Engineer: How does a small helical binder grip a surface that puts a cluster of arginines and lysines beside an exposed loop of glycines and phenylalanines? The target is a response regulator transcription factor from Actinomycetota, and the binder is a 67-residue minibinder.

Target sequence: MADIVIVTDRPEDLWGLKNGLETGGHRVVLTTTGPGPSDADPGVVIVDAVKDLTRGRDNCRSVRAASPRAPLLALVAAETLDAVGPDWEIDSFLLDPVAIPEALARIRIALGSQVMESAGTVRVGDLAVDPTTYQVRLRGRPLDLTYKEFQLLFFLAQRPGRVYSRQQLLQEVWGYDFFGGTRTVDVHVRRLRAKLGAEHENMIATIRNVGYKLESHRTR

Starting binder: MSEDEVSRALDRITREMRKAKSLEEARRLRKEVEELYEEAKRKGYKDMVEIAEDYLEGLKKLEKKFQ

Structure prediction before any mutation:
Amino acid sequence: MADIVIVTDRPEDLWGLKNGLETGGHRVVLTTTGPGPSDADPGVVIVDAVKDLTRGRDNCRSVRAASPRAPLLALVAAETLDAVGPDWEIDSFLLDPVAIPEALARIRIALGSQVMESAGTVRVGDLAVDPTTYQVRLRGRPLDLTYKEFQLLFFLAQRPGRVYSRQQLLQEVWGYDFFGGTRTVDVHVRRLRAKLGAEHENMIATIRNVGYKLESHRTR
Amino acid sequence: MSEDEVSRALDRITREMRKAKSLEEARRLRKEVEELYEEAKRKGYKDMVEIAEDYLEGLKKLEKKFQ
């Protein structure tokens, strides 16, 4: 069971949702403002975007910034659903009027997808790298990496902005010095870039004639 | 085998190359990499062909170490 915060300007319209979720075993608080940076993290946040789509999106982005790990759902009218996109930074959505069984199911899925961050997790911008579970998440979305892809990404992420030569990466990530060449590094970088996707592939930068680095804040 | 399955097999072989203590072990590993190389070529996995070629060159050096 998890604490659920519903951010809304119309709490009276959402008493049915609150009661349904509470009957489902959750503790629910209705509020007009999202959790702040110093507040305890909620279990799940639902942002009401039914009456004001722009404010709903802005609230979603504010909640993500303040509570990066909390599952975040937007409550949206079916008529405006096509305006919801990646810039909302949400994990899922609920359609108004809410079917309580659907809401409970999406909350269960969101909570089951949440991975408890270990003490050794490294963060670089949108990227979170967990060396204990071998999980990598980009804006909360898991990436499916091979072991060496994970090790290479984790090594680069430990010192953002630092440039490593191909030979250094071979030694540090592959663990010895008798490879015939360095193409293995280049191939793994290429595969990592593809898995990061077009928006984030530039996080791994090639420094011509020197090597590679990982960094959080380059836009083209 | 999928491309990621070939990649994971090569990752395992890296650990075994570090632990190899004899020419016989090095030759066995080279045969395994040769099989992965041929699978990658047959399936069109260009990335895995490049990696396997690096590994085969490294295994030549490892075999020389034991000769």

Analyst: The starting design meets it with helices 1 and 3. Every structure and outcome here is a model's prediction, untested by experiment. Residues numbered up to 67 are the binder's, and higher numbers are the target's. Each step is compared with the incumbent, the best design so far.

Engineer: Is D47E worth synthesizing if I want tighter binding?

Analyst: No, it is predicted to bind worse. Asp47, on helix 3, forms salt bridges with target Arg190 and Arg191 and packs against Val187 and Arg191. Glutamate keeps both bridges but loses the packing on Arg191, so its extra methylene may fit less neatly.

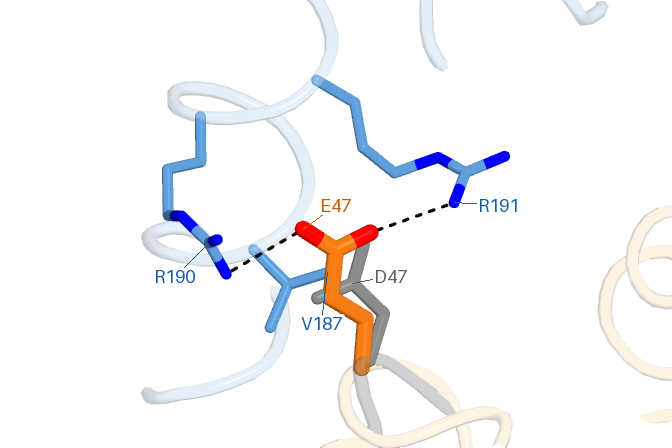
D47E near target Val187, Arg190 and Arg191, with the old binder laid onto the new pose; close-ups show old side chains gray, new ones orange and target residues blue. Here and below, any dashes link polar atoms that lie close in one sampled model; a bond that most other predictions lack is treated as absent in the text.

Engineer: Does G58Y compromise binding?

Analyst: Yes, predicted binding weakens. Gly58, on helix 3, only grazes the target's Phe178–Gly180 loop. Tyrosine rests against Asp177 and Phe178 and hydrogen-bonds to the Asp177 backbone. These added contacts do not explain the loss.

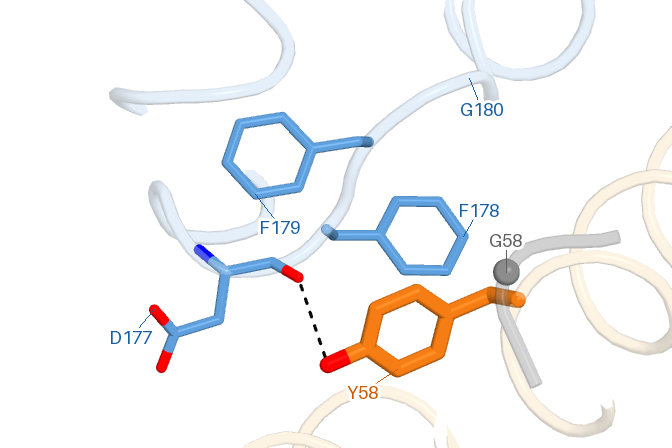
G58Y with target Asp177, Phe178, Phe179 and Gly180.

Engineer: Does D11A/M17K raise, lower or preserve binding?

Analyst: It lowers predicted binding sharply. On helix 1, Asp11 lies against target Lys148 and hydrogen-bonds to its backbone, while Met17 packs on Phe178. Alanine makes no lasting contact, and lysine just brushes Phe179. Either the polar or the hydrophobic loss could be responsible.

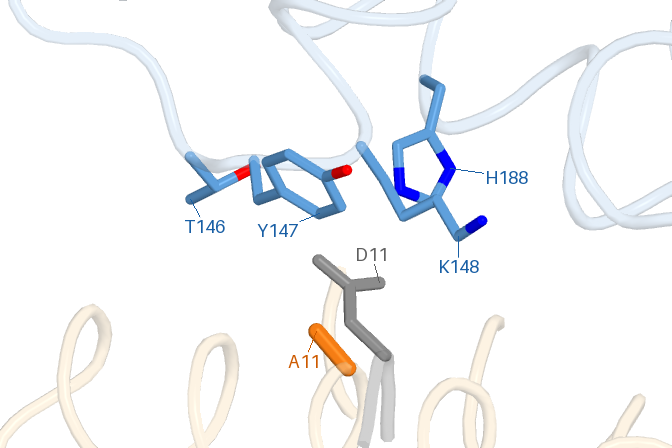
D11A with target Thr146, Tyr147, Lys148 and His188.

Engineer: Would I51W/D54H be worth making?

Analyst: No, it is expected to bind far worse. On helix 3, Ile51 nestles against target Thr184, Val187 and His188. Asp54 pairs with Arg183 and hydrogen-bonds to Thr184 and the backbone of both, as suits a carboxylate at the start of a helix. The variant has no reliable pose, so added bulk and lost charge are both only suspects.

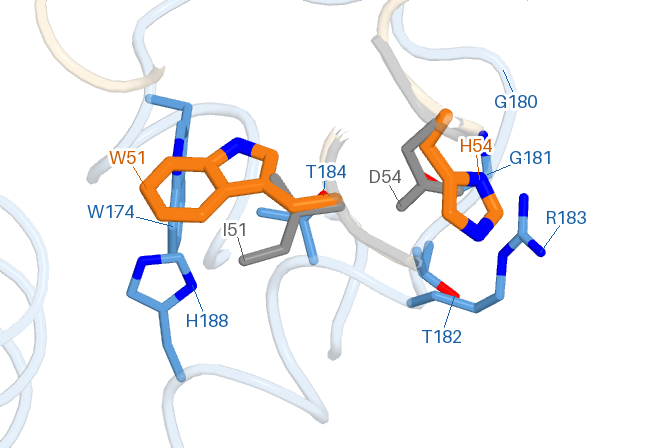
I51W/D54H laid onto the earlier design's pose, near target Trp174, Arg183, Thr184 and His188.

Engineer: Does S7A/E57D cost anything against the incumbent?

Analyst: No, the prediction is about level. Ser7, on helix 1, skims target Thr146, and alanine skims Thr146 and Arg191. Glu57, on helix 3, has a faint contact with Gly180 that aspartate loses. Neither seems to contribute much.

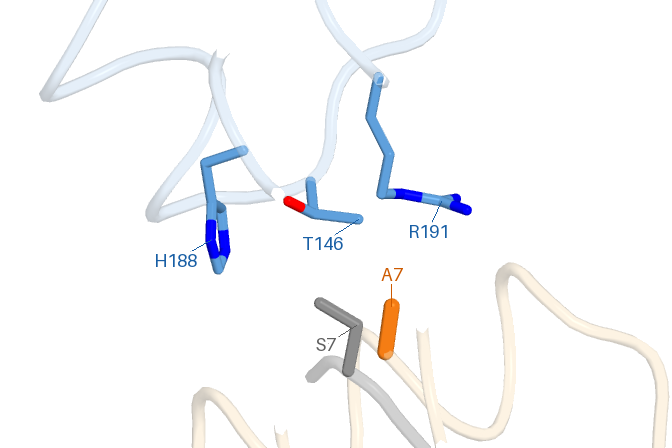
S7A with target Thr146, His188 and Arg191.

Engineer: Which way does D47A move binding?

Analyst: Far down, in the model. Alanine still touches target Arg191 but loses Val187 and both salt bridges, suggesting that the carboxylate matters.

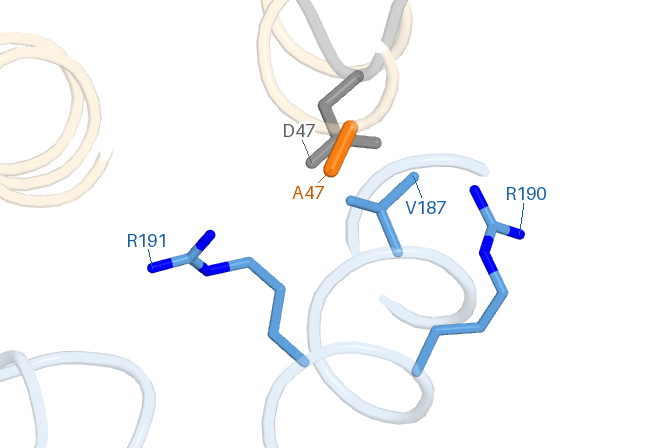
D47A with target Val187, Arg190 and Arg191.

Engineer: Is M17W/I51H worth synthesizing?

Analyst: Probably not; predicted binding looks unchanged. Residue 17 shifts from target Phe178 to Phe179, while His51 keeps Val187 but loses Thr184 and His188. One substitution may offset the other, but the pair cannot show that.

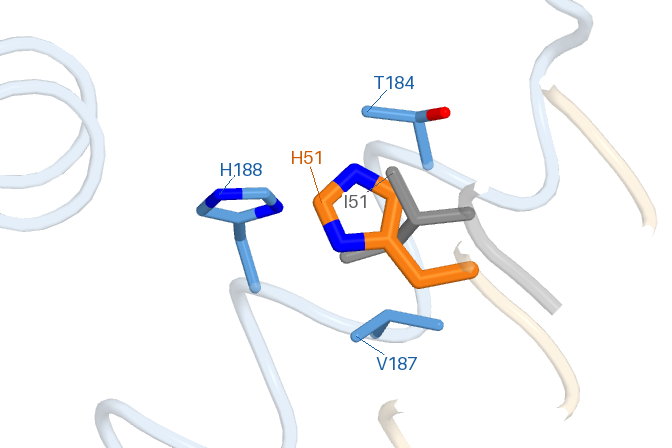
I51H with target Thr184, Val187 and His188.

Engineer: Does D47N compromise binding?

Analyst: Yes, severely, by prediction. Asparagine is about aspartate's size, keeps the packing on target Val187 and hydrogen-bonds to Arg190, but it cannot form salt bridges. Shape and polarity apparently do not replace charge here.

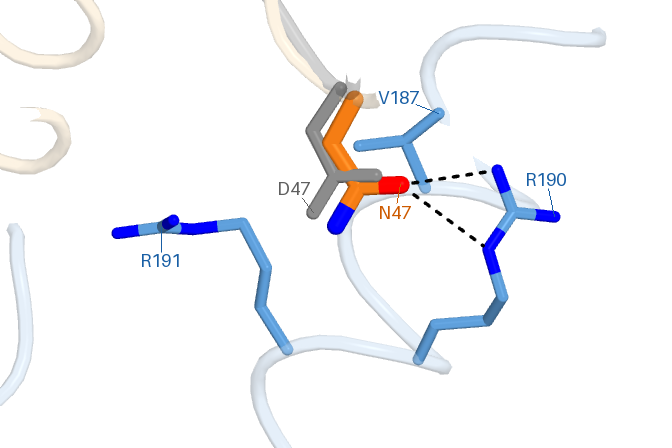
D47N with target Val187, Arg190 and Arg191.

Engineer: Does E57D alone raise, lower or preserve binding?

Analyst: It preserves predicted binding. The shorter acid again gives up a glancing contact with target Gly180, and binder Thr14 leaves Trp174, at no evident cost.

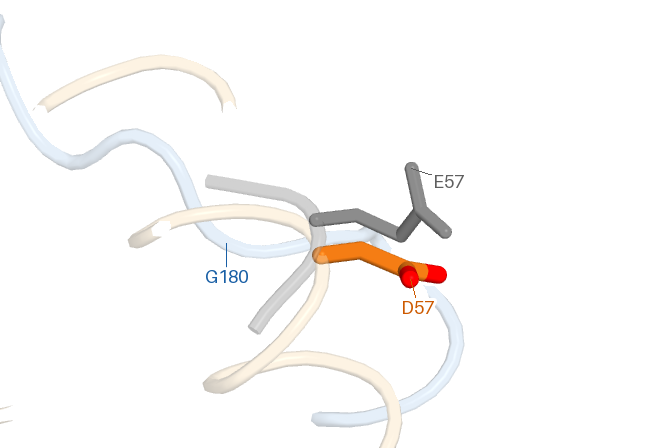
E57D with target Gly180.

Engineer: Is D47I a candidate for tighter binding?

Analyst: No, it is predicted to bind far worse. Isoleucine offers no charge to the arginines that Asp47 pairs with, and the model finds no trustworthy pose. Every neutral replacement fares badly and glutamate less badly, which points to charge first and length second.

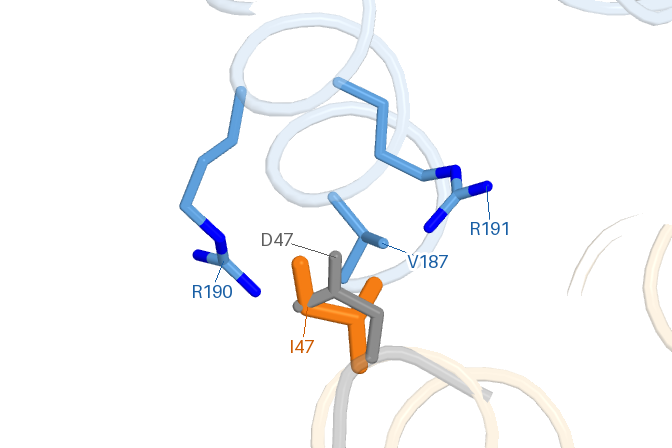
D47I laid onto the earlier design's pose, near target Val187, Arg190 and Arg191.

Engineer: Does L10M compromise binding?

Analyst: No, it is a predicted improvement and becomes the incumbent. Neither leucine nor methionine at this helix 1 position holds a contact with the target. Elsewhere, Thr14 moves from target Trp174 to Phe178, Asp54 gains a hydrogen bond to the Gly181 backbone, and Tyr55 replaces Ile51 against Thr184. The effect may be indirect, but similar shifts occur in losing variants, so the cause is unclear.

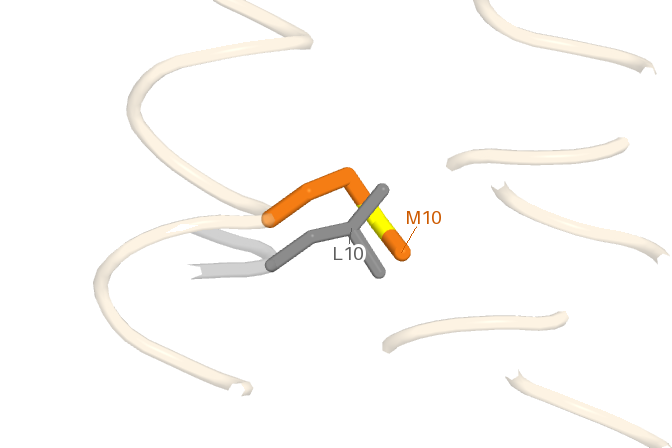
L10M, with no target residue close enough to be drawn.

Engineer: What does E50Y do to binding?

Analyst: It lowers it in the model. Glu50, on helix 3, packs against target Val187 and pairs with Arg190. Tyrosine contacts Val187 and Arg183 but forfeits the salt bridge, and ring packing seems a poor exchange for it.

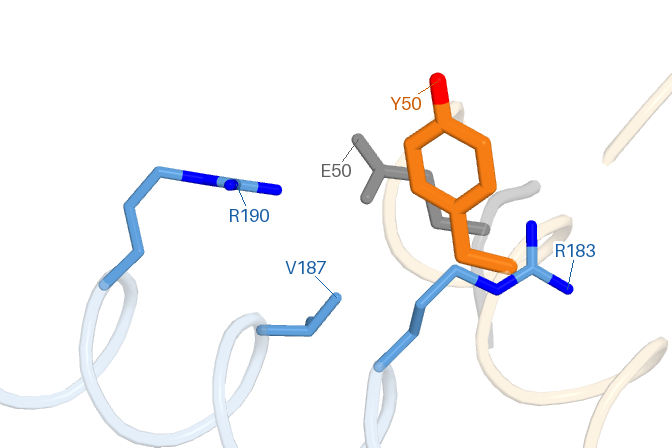
E50Y with target Arg183, Val187 and Arg190.

Engineer: Is T14S/R18V worth synthesizing?

Analyst: Likely yes; it is predicted to bind better, and both substitutions carry forward. On helix 1, Thr14 touches target Lys148 and Phe178, while serine keeps only Phe178. Arg18 forms a salt bridge with Asp177, whereas valine packs against Asp177 and Phe178. Compact side chains may suit this loop, though neither substitution is isolated.

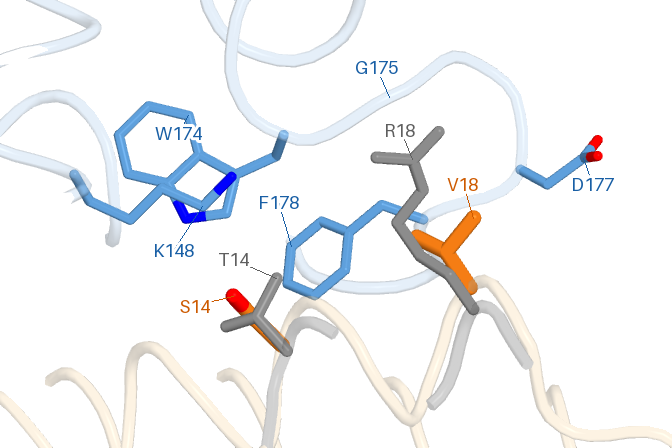
T14S/R18V with target Lys148, Trp174, Asp177 and Phe178.

Engineer: Does S14F/L62E compromise binding?

Analyst: No, it roughly matches the incumbent's prediction and is not kept. Phe14 extends serine's contact with target Phe178 to Trp174 and Phe179. On helix 3, Glu62 lies against Phe179 as leucine does. Meanwhile Asp11 loses its hydrogen bonds to Thr146 and the Tyr147 and Lys148 backbone, which may cancel the aromatic gain.

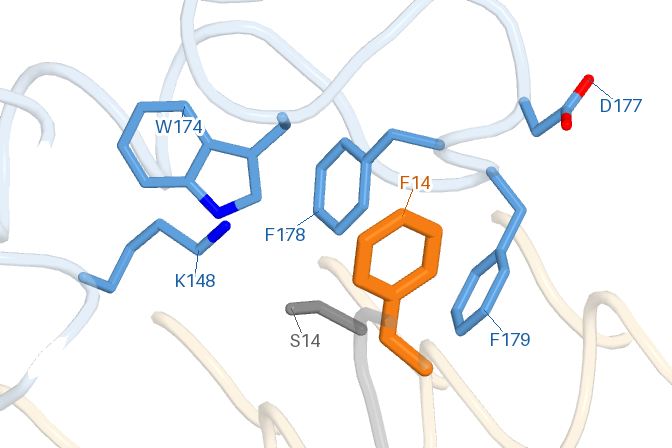
S14F with target Lys148, Trp174, Phe178 and Phe179.

Engineer: Does V18A/D54G raise, lower or preserve binding?

Analyst: It lowers predicted binding greatly. Ala18 loses valine's contacts with target Asp177 and Phe178. Gly54 gives up the hydrogen bonds to Thr184 and the Gly181 backbone, and glycine may also loosen helix 3. Both pairs that remove Asp54 fare very badly, but neither isolates it.

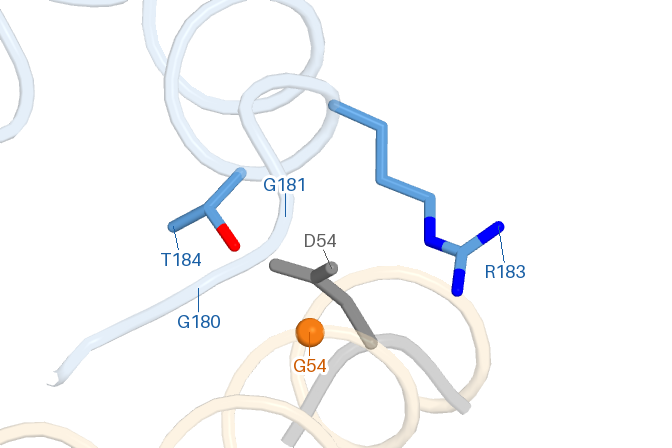
D54G with target Gly180, Gly181, Arg183 and Thr184.

Engineer: Is L62V worth making?

Analyst: Probably not; the model sees little change. Valine sits against target Phe179 just as leucine does, so the position appears tolerant.

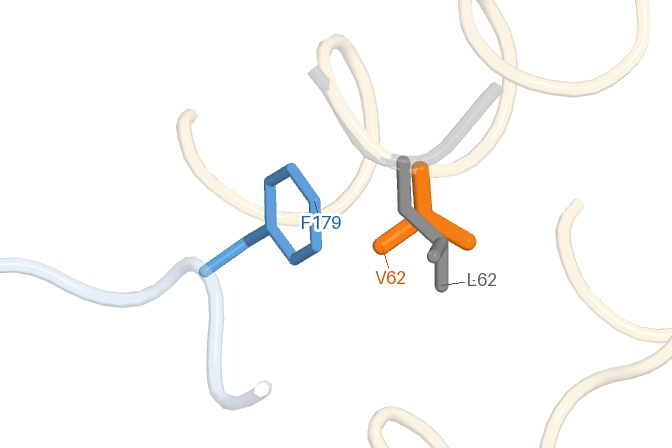
L62V with target Phe179.

Engineer: Does I51L compromise binding?

Analyst: No, it improves predicted binding and is kept. In the incumbent, Ile51 touches target Val187 and His188; leucine also reaches Thr184, and Asp54 settles against Arg183. Moving the branch outward may fit this patch better, even though Asp47 loses its Arg191 bridge and Tyr55 its hydrogen bond to Trp174.

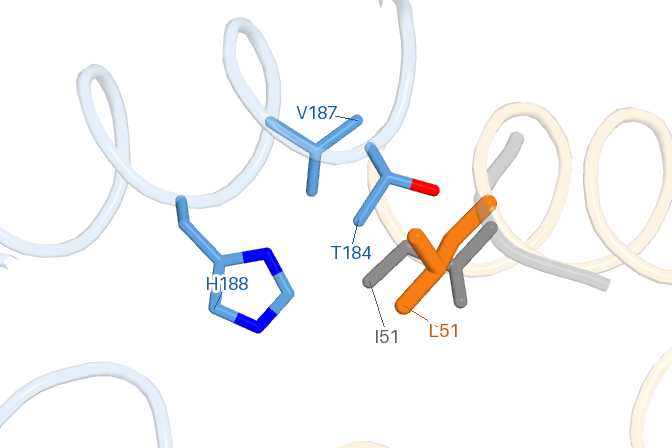
I51L with target Thr184, Val187 and His188.

Engineer: Which design is best overall?

Analyst: The one carrying L10M/T14S/R18V/I51L. It is predicted to bind far better than the start, with a confidently modelled interface.

Final binder: MSEDEVSRAMDRISREMVKAKSLEEARRLRKEVEELYEEAKRKGYKDMVELAEDYLEGLKKLEKKFQ

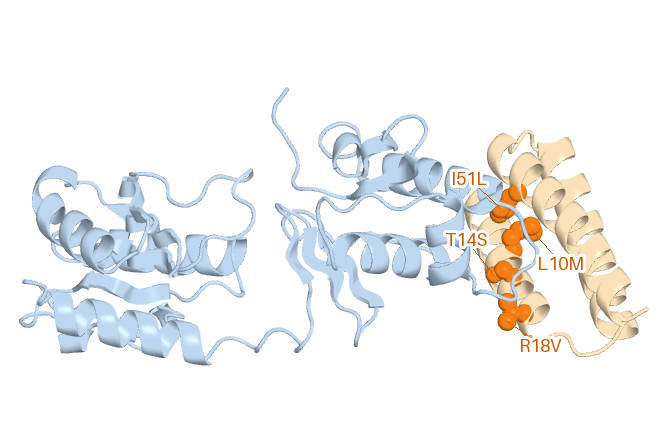
The final complex, with the target pale blue, the binder pale orange and side chains that differ from the start as orange spheres.

Engineer: So what does this target want from a binder?

Analyst: The predictions favor acids facing its basic helix. The clearest case is aspartate at binder position 47, followed by glutamate at 50, both paired with target Arg190. Asp54 at Gly181, Arg183 and Thr184, and Asp11 at Thr146–Lys148, also look worth keeping, though the evidence comes from paired substitutions.

Between the acids, the predictions favor leucine at 51 against Thr184, Val187 and His188. Ser14 with Val18 suits the Phe178 loop, and Met10 helps without direct contact. Positions 7, 57 and 62 tolerate the changes tried. They disfavor neutral or longer side chains at 47, tyrosine at 50 or 58, and the pairs that remove Asp11 or Asp54.